# Editing a nanobody against a halobacterial output domain

The target was a halobacterial output domain-containing protein from Natrialbaceae, possibly just one domain of it: MDDCSTYSESVHHHYDWATTEPSMAIIGAIASLEEVTPADLSTTLDNTLYDYVDPEALDALVTADSRLVISFSIADYGVRITEDGLTIRYD

The starting binder was this nanobody: EVQLVESGGGLVQAGESLRLSCAASGSISSFDVYGWYRQPPGKQREGVAAISKRRIPIYAESVKGRFAISKANAKNTVYLQMNSLRPEDTAVYYCKVSNKYDSYWGQGTQVTVSS

Backbone model:
């Protein structure tokens, strides 16, 4: 979904969690906002990402068939995961 | 192979607490992820909480601030502390341990929260 015109910026991405790991989706979404490649982001933010969220625990808890809502922050980004996708907020 | 047995479930009133235990028949220190899941009546099983060896736990939003997952490797046990219970927490609770190759589920323990 494209950015809306609200000043508190947000980006929503649809995902099928049966085929995509949430931790990888988050890296891709933040890399897009930072205008870097996911590889560059992993190098730049490696300790920061894993200090805020445990990717192994996250990926295990989120399933395609679950009505699950998870929220946390990574640096200045707000992250919200639902059964059908991912929202990144920043302000 | 590891067998998991949950205990600590029961019938409680809203606002009360329960502590669930998941005892393993063998060492749990070799797994990557330790989790609690629940299946409400007539619904799909859903994730509640998970923790790996090294990280801050992850919780479903509906239980965040009320539930706490922990593990004690020396006791081969995973715990779920459930505070401020609500009727919507009524479910069969399952523990799970997993790595890249294997996962093991317990048989579940019933938690019923009356209003």
């Amino acid at each position: 979904m494209d950015d809306c015109s609200t000043y508190s910026e947000s980006v929503h991405h649809h995902y099928d969690w049966a085929t995509t790991e949430p931790s990888m989706a988050i890296i891709g979404a933040i890399a897009s906002l930072e205008e870097v490649t996911p590889a560059d982001l992993s190098t730049t933010l490696d300790n920061t990402l894993y200090d805020y969220v445990d990717p192994e625990a996250l990926d295990a808890l989120v399933t395609a068939d679950s009505r699950l809502v998870i929220s946390f922050s990574i640096a200045d980004y707000g992250v919200r995961i639902t059964e059908d996708g991912l929202t990144i907020r920043y302000d | 192979e590891v067998q998991l047995v949950e205990s600590g479930g029961g019938l409680v009133q809203a606002g009360e607490s329960l502590r669930l235990s998941c005892a393993a028949s063998g060492s749990i220190s070799s797994f990557d992820v330790y989790g609690w899941y629940r299946q409400p009546p007539g619904k799909q099983r859903e994730g509640v909480a998970a923790i790996s060896k090294r990280r801050i736990p992850i919780y479903a939003e509906s239980v965040k601030g009320r539930f706490a997952i922990s593990k004690a490797n020396a006791k081969n046990t995973v715990y779920l502390q459930m505070n401020s219970l609500r009727p919507e927490d009524t479910a069969v609770y399952y523990c799970k341990v997993s790595n890249k190759y294997d996962s093991y589920w317990g048989q579940g323990t019933q938690v019923t929260v009356s209003s």

Residues are numbered sequentially along each chain, without an antibody numbering scheme. Every structure and outcome here was predicted by computer, and none was measured.

The site spanned a short target helix, carrying Glu56, Ala57, Leu58, Ala60 and Leu61, and a nearby loop and strand. In the starting model, the nanobody's Val33, Tyr37, Ala50 and Ile58 lay against that helix. Its Ser52 hydrogen-bonded to target Asp54, while framework residues Glu61 and Lys64 bonded to the strand's backbone.

Each mutant was built on the running best, initially the starting design, and compared with it. All edits were to the nanobody.

## 1. p.Arg54Gly and p.Ile58Gly

This CDR2 mutant was a far poorer predicted binder. Arg54 had made no steady contact, but Ile58 had nestled against target Ala57, Leu58, Leu61 and Ile70. The mutant could not be placed reliably. Stripping that hydrophobic side chain is a plausible cause, though two glycines could also have loosened the loop.

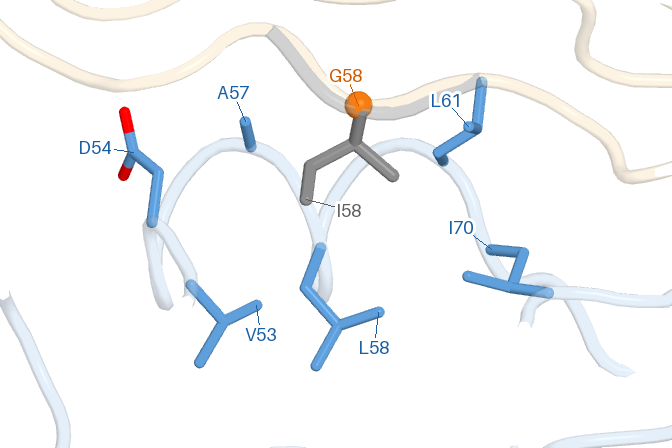
The p.Ile58Gly edit, overlaid on the earlier pose near target Ala57, Leu58, Leu61 and Ile70, with the old side chain gray, the new residue orange and the target blue. Throughout, dashed lines are the polar contacts of just the one model drawn; only those that persist from model to model count as bonds in the text.

## 2. p.Arg55Ser and p.Ile58Gly

These edits were predicted to impair binding. Arg55 had only grazed target Asp54, and the binding geometry again became uncertain. The shared p.Ile58Gly edit suggested that the target's nonpolar patch needed covering, although it was never tested alone.

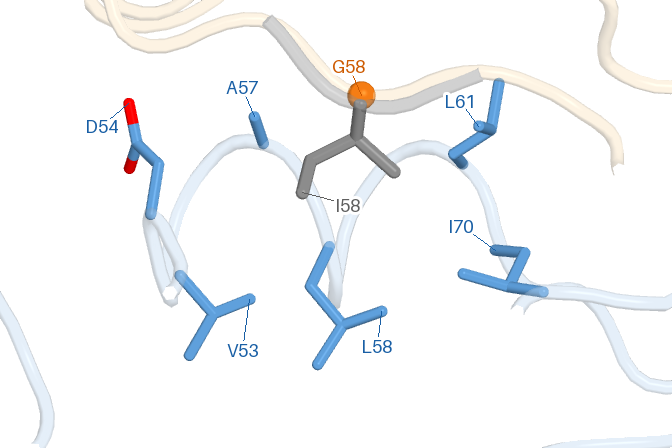
The p.Ile58Gly edit, overlaid on the earlier pose beside target Leu58, Leu61 and Ile70.

## 3. p.Arg55Asp and p.Asp102Glu

The pair was predicted to be harmless, but brought no gain and was not kept. Position 55 lost its faint contact with target Asp54, and position 102 in CDR3 had no steady partner before or after. Arginine's positive charge therefore seemed dispensable at 55.

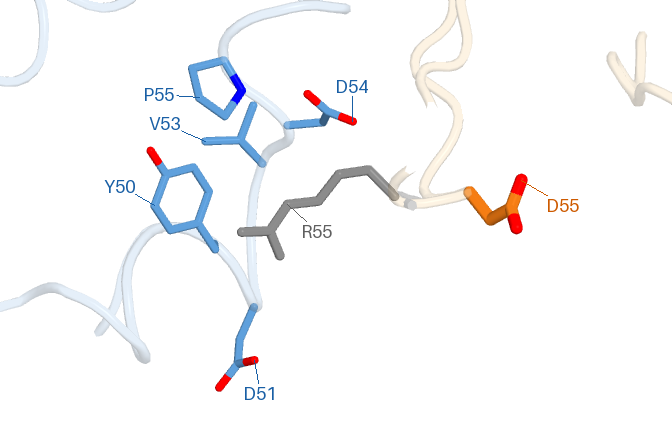
The p.Arg55Asp edit near target Tyr50, Asp51 and Asp54.

## 4. p.Ile56Gly

This edit was computed to be unfavorable. Ile56 in CDR2 had merely brushed target Asp54, yet the mutant had no dependable placement. So light a contact hardly explained the loss, and a change in the loop's flexibility may have mattered more.

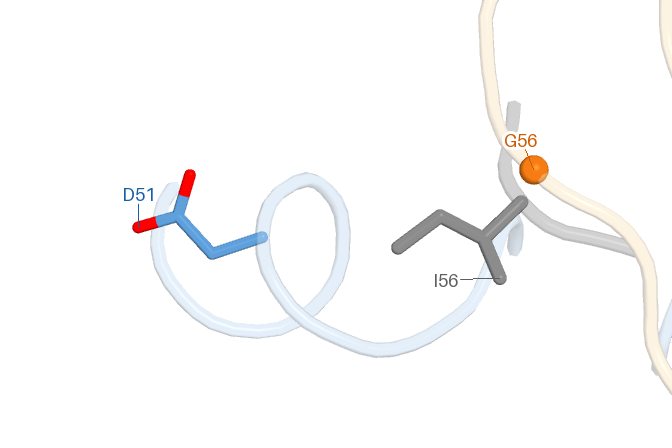
The p.Ile56Gly edit with target Asp51.

## 5. p.Ser52Tyr and p.Arg55Met

The result was a large predicted loss. Ser52 had hydrogen-bonded to target Asp54, which Arg55 touched only lightly, and the mutant's pose was unresolved. Tyrosine carries its hydroxyl beyond a bulky ring, so it probably could not substitute for serine, though methionine's share was not isolated.

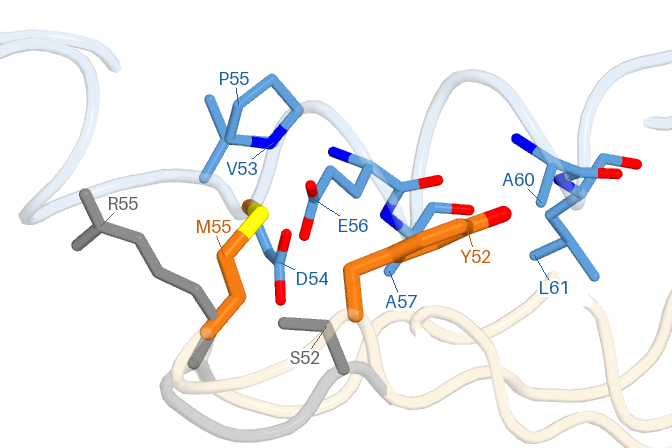
The p.Ser52Tyr and p.Arg55Met edits, overlaid on the earlier pose near target Asp54, Glu56 and Ala57.

## 6. p.Val33Leu and p.Ser52Thr

Together these were predicted to be very harmful. Val33 in CDR1 had rested against target Glu56 and Ala60, and Ser52 had bonded to target Asp54. No convincing complex emerged. Each edit added just one carbon, suggesting that at least one of these positions had little room to spare.

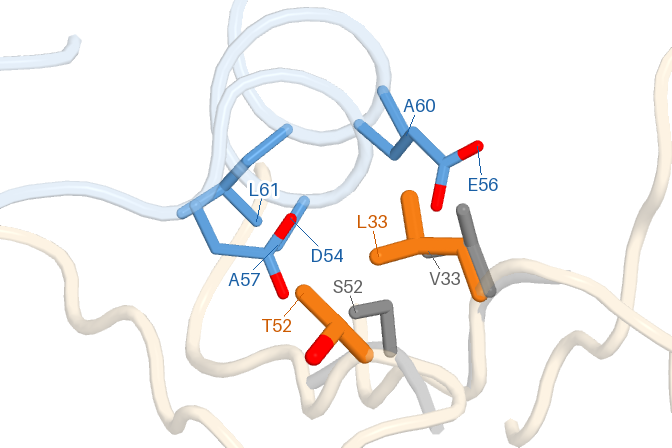
The p.Val33Leu and p.Ser52Thr edits, overlaid on the earlier pose near target Asp54, Glu56 and Ala60.

## 7. p.Arg55Glu

This mutant was a better predicted binder and became the running best. Glutamate skimmed target Asp54 just as arginine had, while the nanobody's Ile58 gained contact with target Phe72. The local contacts did not explain the gain: an acid beside an acid is hardly attractive, and aspartate had brought no benefit in mutant 3.

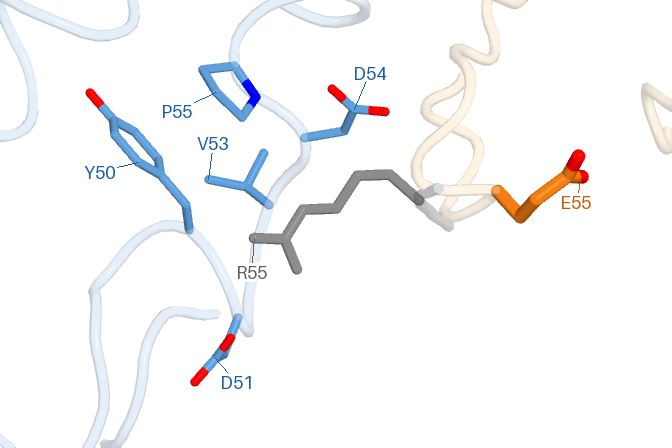
The p.Arg55Glu edit near target Tyr50, Asp51 and Asp54.

## 8. p.Asp32Thr and p.Ile58Val

The pair was predicted to improve binding, and both edits were carried forward. In CDR1, Asp32 had placed a negative charge close to target Glu56, whereas neutral Thr32 hydrogen-bonded to it. Val58 kept contact with target Ala57, Leu58 and Ile70, exchanging target Phe72 for Leu61.

The nanobody's Tyr37, Gln44 and Arg45 also gained hydrogen bonds to the backbone of target Leu61, Asp65 and Arg67, respectively. Relieved repulsion and a closer fit could both have contributed, and neither edit was tested separately.

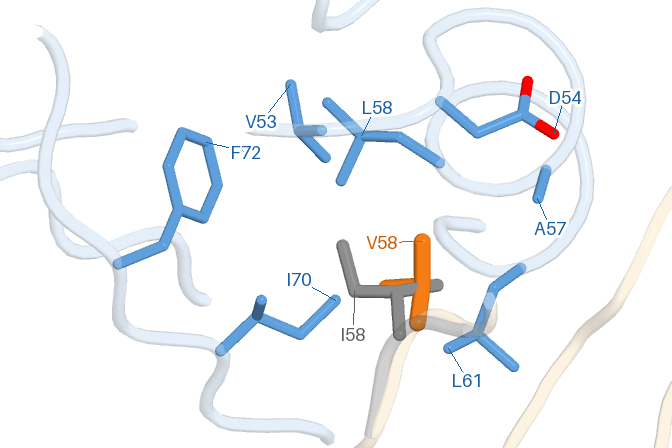
The p.Ile58Val edit among target Ala57, Leu58, Leu61, Ile70 and Phe72.

## 9. p.Ile56Gly and p.Asp102Glu

This combination was a predicted loss. Ile56 had lightly touched target Tyr50, Asp54 and Ala57, and glycine retained only the latter two. Position 102 still had no steady partner. The nanobody's Lys96 gained a hydrogen bond to target Ala60's backbone, but its Arg54 lost contact with target Asp54. Given mutants 3 and 4, glycine was the likelier cause.

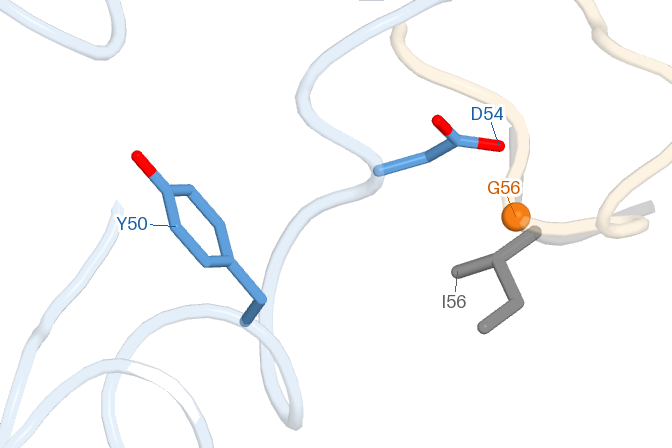
The p.Ile56Gly edit near target Tyr50 and Asp54.

## 10. p.Ile51Asn and p.Arg54Phe

These CDR2 edits were computed to be strongly unfavorable. Ile51 had just reached target Ala57, while Arg54 now lay against target Tyr50 and Asp54 in the running best. The mutant's position was uncertain. Residue 51 usually faces a nanobody's core, so asparagine may have unsettled the loop, and phenylalanine also removed a positive charge beside an acid.

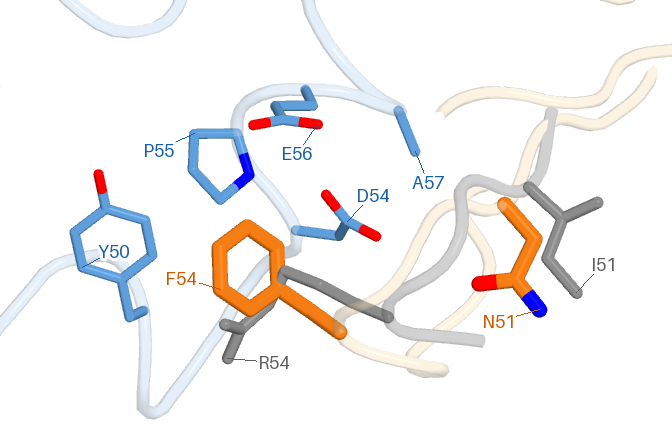
The p.Arg54Phe and p.Ile51Asn edits near target Tyr50, Asp54 and Ala57.

## 11. p.Ile56Gly and p.Pro57Ala

This pair was predicted to be helpful and joined the running best. Gly56 again kept faint contacts with target Asp54 and Ala57 while losing target Tyr50. Pro57 had lacked a steady partner, but its replacement grazed target Asp54. The nanobody's Val33 gained contact with target Ala57, and its Arg54 again lost target Asp54.

With proline next door, Gly56 had accompanied predicted losses. Removing the rigid ring may have let the loop adopt a shape that suited glycine, although p.Pro57Ala was never tried alone.

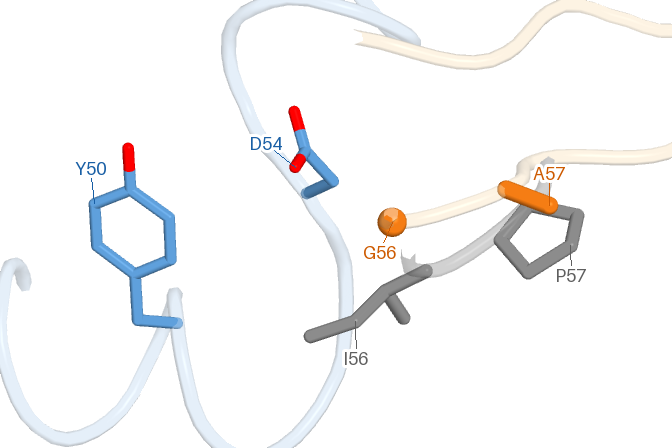
The p.Ile56Gly and p.Pro57Ala edits near target Tyr50 and Asp54.

## 12. p.Ala50Met and p.Gly56His

The mutant was a much poorer predicted binder. Ala50 had fitted against target Ala57 and Leu61, with Gly56 at the margin near target Asp54 and Ala57. The complex could no longer be modelled reliably. Methionine may have crowded the helix, or histidine may have disturbed the loop.

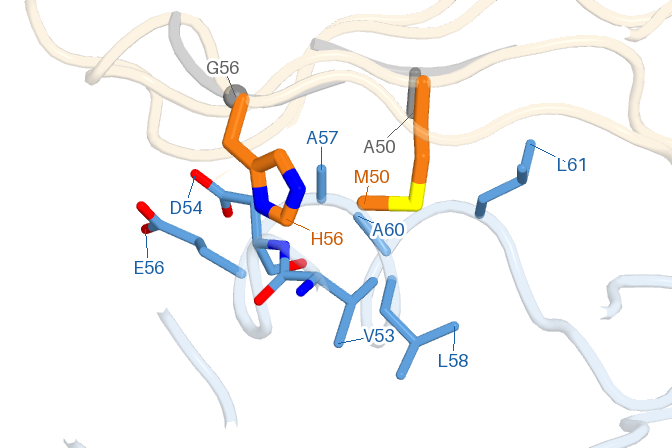
The p.Ala50Met and p.Gly56His edits, overlaid on the earlier pose near target Asp54, Ala57 and Leu61.

## 13. p.Tyr59Arg

This edit was predicted to be harmless, with no clear gain, and was not retained. Both side chains only brushed target Ile70, suggesting a peripheral position. The nanobody's Glu61 lost a hydrogen bond to target Ser71 at little apparent cost.

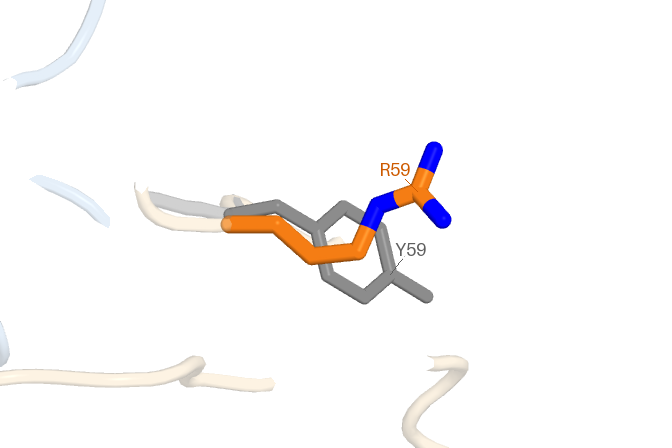
The p.Tyr59Arg edit, with no target residue close enough to draw.

## 14. p.Ser52Ile and p.Gly56Pro

These edits were predicted to impair binding severely. Ser52's hydrogen bond and Gly56's light touch had both involved target Asp54, and the mutant found no trustworthy pose. Isoleucine cannot make that side-chain bond, and proline restricts the backbone, so either could have been responsible.

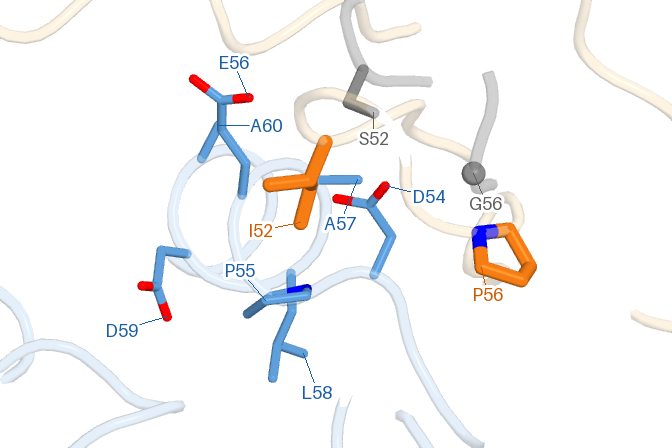
The p.Ser52Ile and p.Gly56Pro edits, overlaid on the earlier pose near target Asp54, Glu56 and Ala57.

## 15. p.Ala50Asp and p.Tyr59Ile

A large predicted loss followed. Ala50 had met target Ala57 and Leu61, while Tyr59 had skimmed target Ile70. No reliable arrangement remained. Since position 59 had tolerated arginine, the likelier problem was aspartate, which would put a larger, charged group against a nonpolar surface.

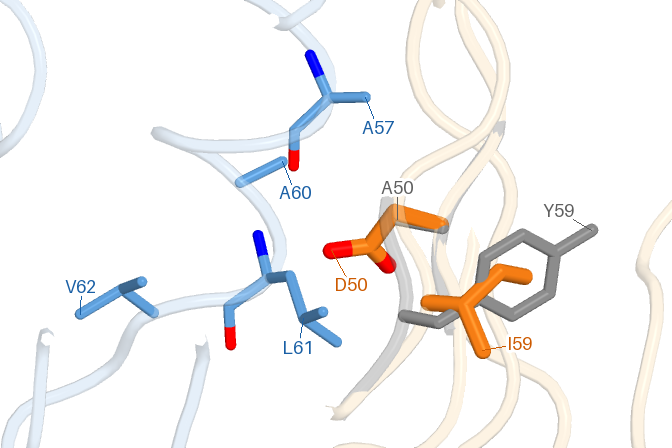
The p.Ala50Asp and p.Tyr59Ile edits, overlaid on the earlier pose near target Ala57, Ala60 and Leu61.

## 16. p.Thr32Phe and p.Lys96Pro

The pair was computed to be highly unfavorable. Thr32 had hydrogen-bonded to target Glu56, and Lys96 in CDR3 had grazed target Ala60 and Thr63. Neither replacement held a steady contact. The nanobody's Val33 also lost target Glu56 and Ala57, and its Arg45 lost a hydrogen bond to target Ser66. Phenylalanine lacks threonine's hydroxyl, and proline may have distorted the base of CDR3.

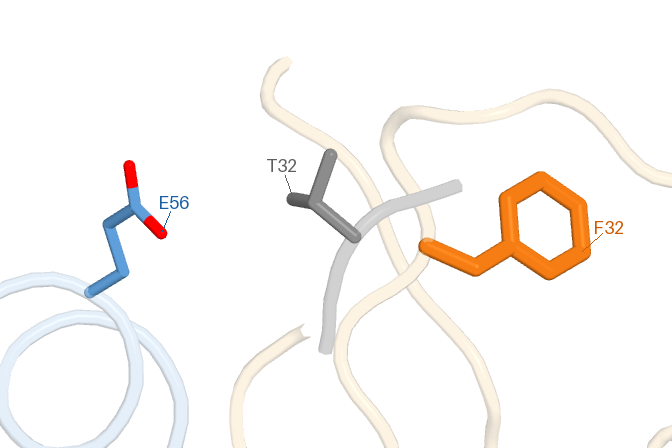
The p.Thr32Phe edit with target Glu56.

## What the predictions favor

The overall best was mutant 11, carrying p.Asp32Thr, p.Arg55Glu, p.Ile56Gly, p.Pro57Ala and p.Ile58Val. It was a far better predicted binder than the start, with a confidently modelled interface.

Its sequence was: EVQLVESGGGLVQAGESLRLSCAASGSISSFTVYGWYRQPPGKQREGVAAISKREGAVYAESVKGRFAISKANAKNTVYLQMNSLRPEDTAVYYCKVSNKYDSYWGQGTQVTVSS

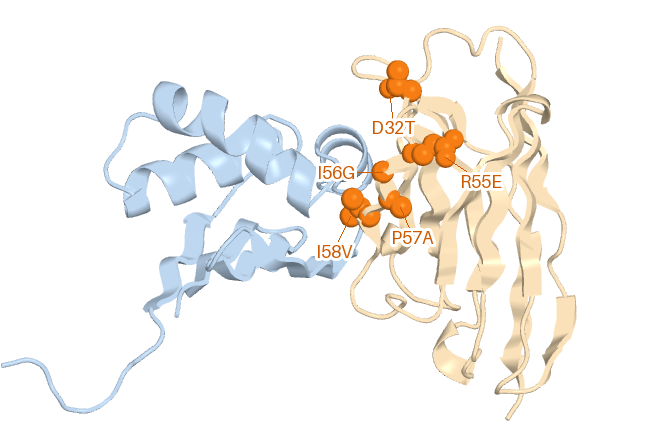
The final complex, with the target pale blue, the nanobody pale orange and the changed side chains as orange spheres.

The predictions favor compact nonpolar side chains against the target helix: nanobody Val33, Ala50 and Val58. For target Asp54 and Glu56, they favor small hydroxyl-bearing partners, Ser52 and Thr32. Along CDR2's edge, they favor Glu55, and Gly56 when paired with Ala57, while nanobody Arg54 hydrogen-bonded to target Tyr50.

The framework also carried much of the modelled interface, though it was never edited. Nanobody Tyr37 bonded to the helix backbone, Gln44 to the target loop, and Arg45, Gly47, Glu61 and Lys64 to the strand's backbone. Arg45 also formed a salt bridge with target Asp65.

On the nanobody, the predictions argue against bulk or charge at 50, anything larger than serine at 52, glycine at 58, an acid or large ring at 32, and Gly56 beside Pro57. Most of these cautions came from paired edits, so they remain inferences about individual positions.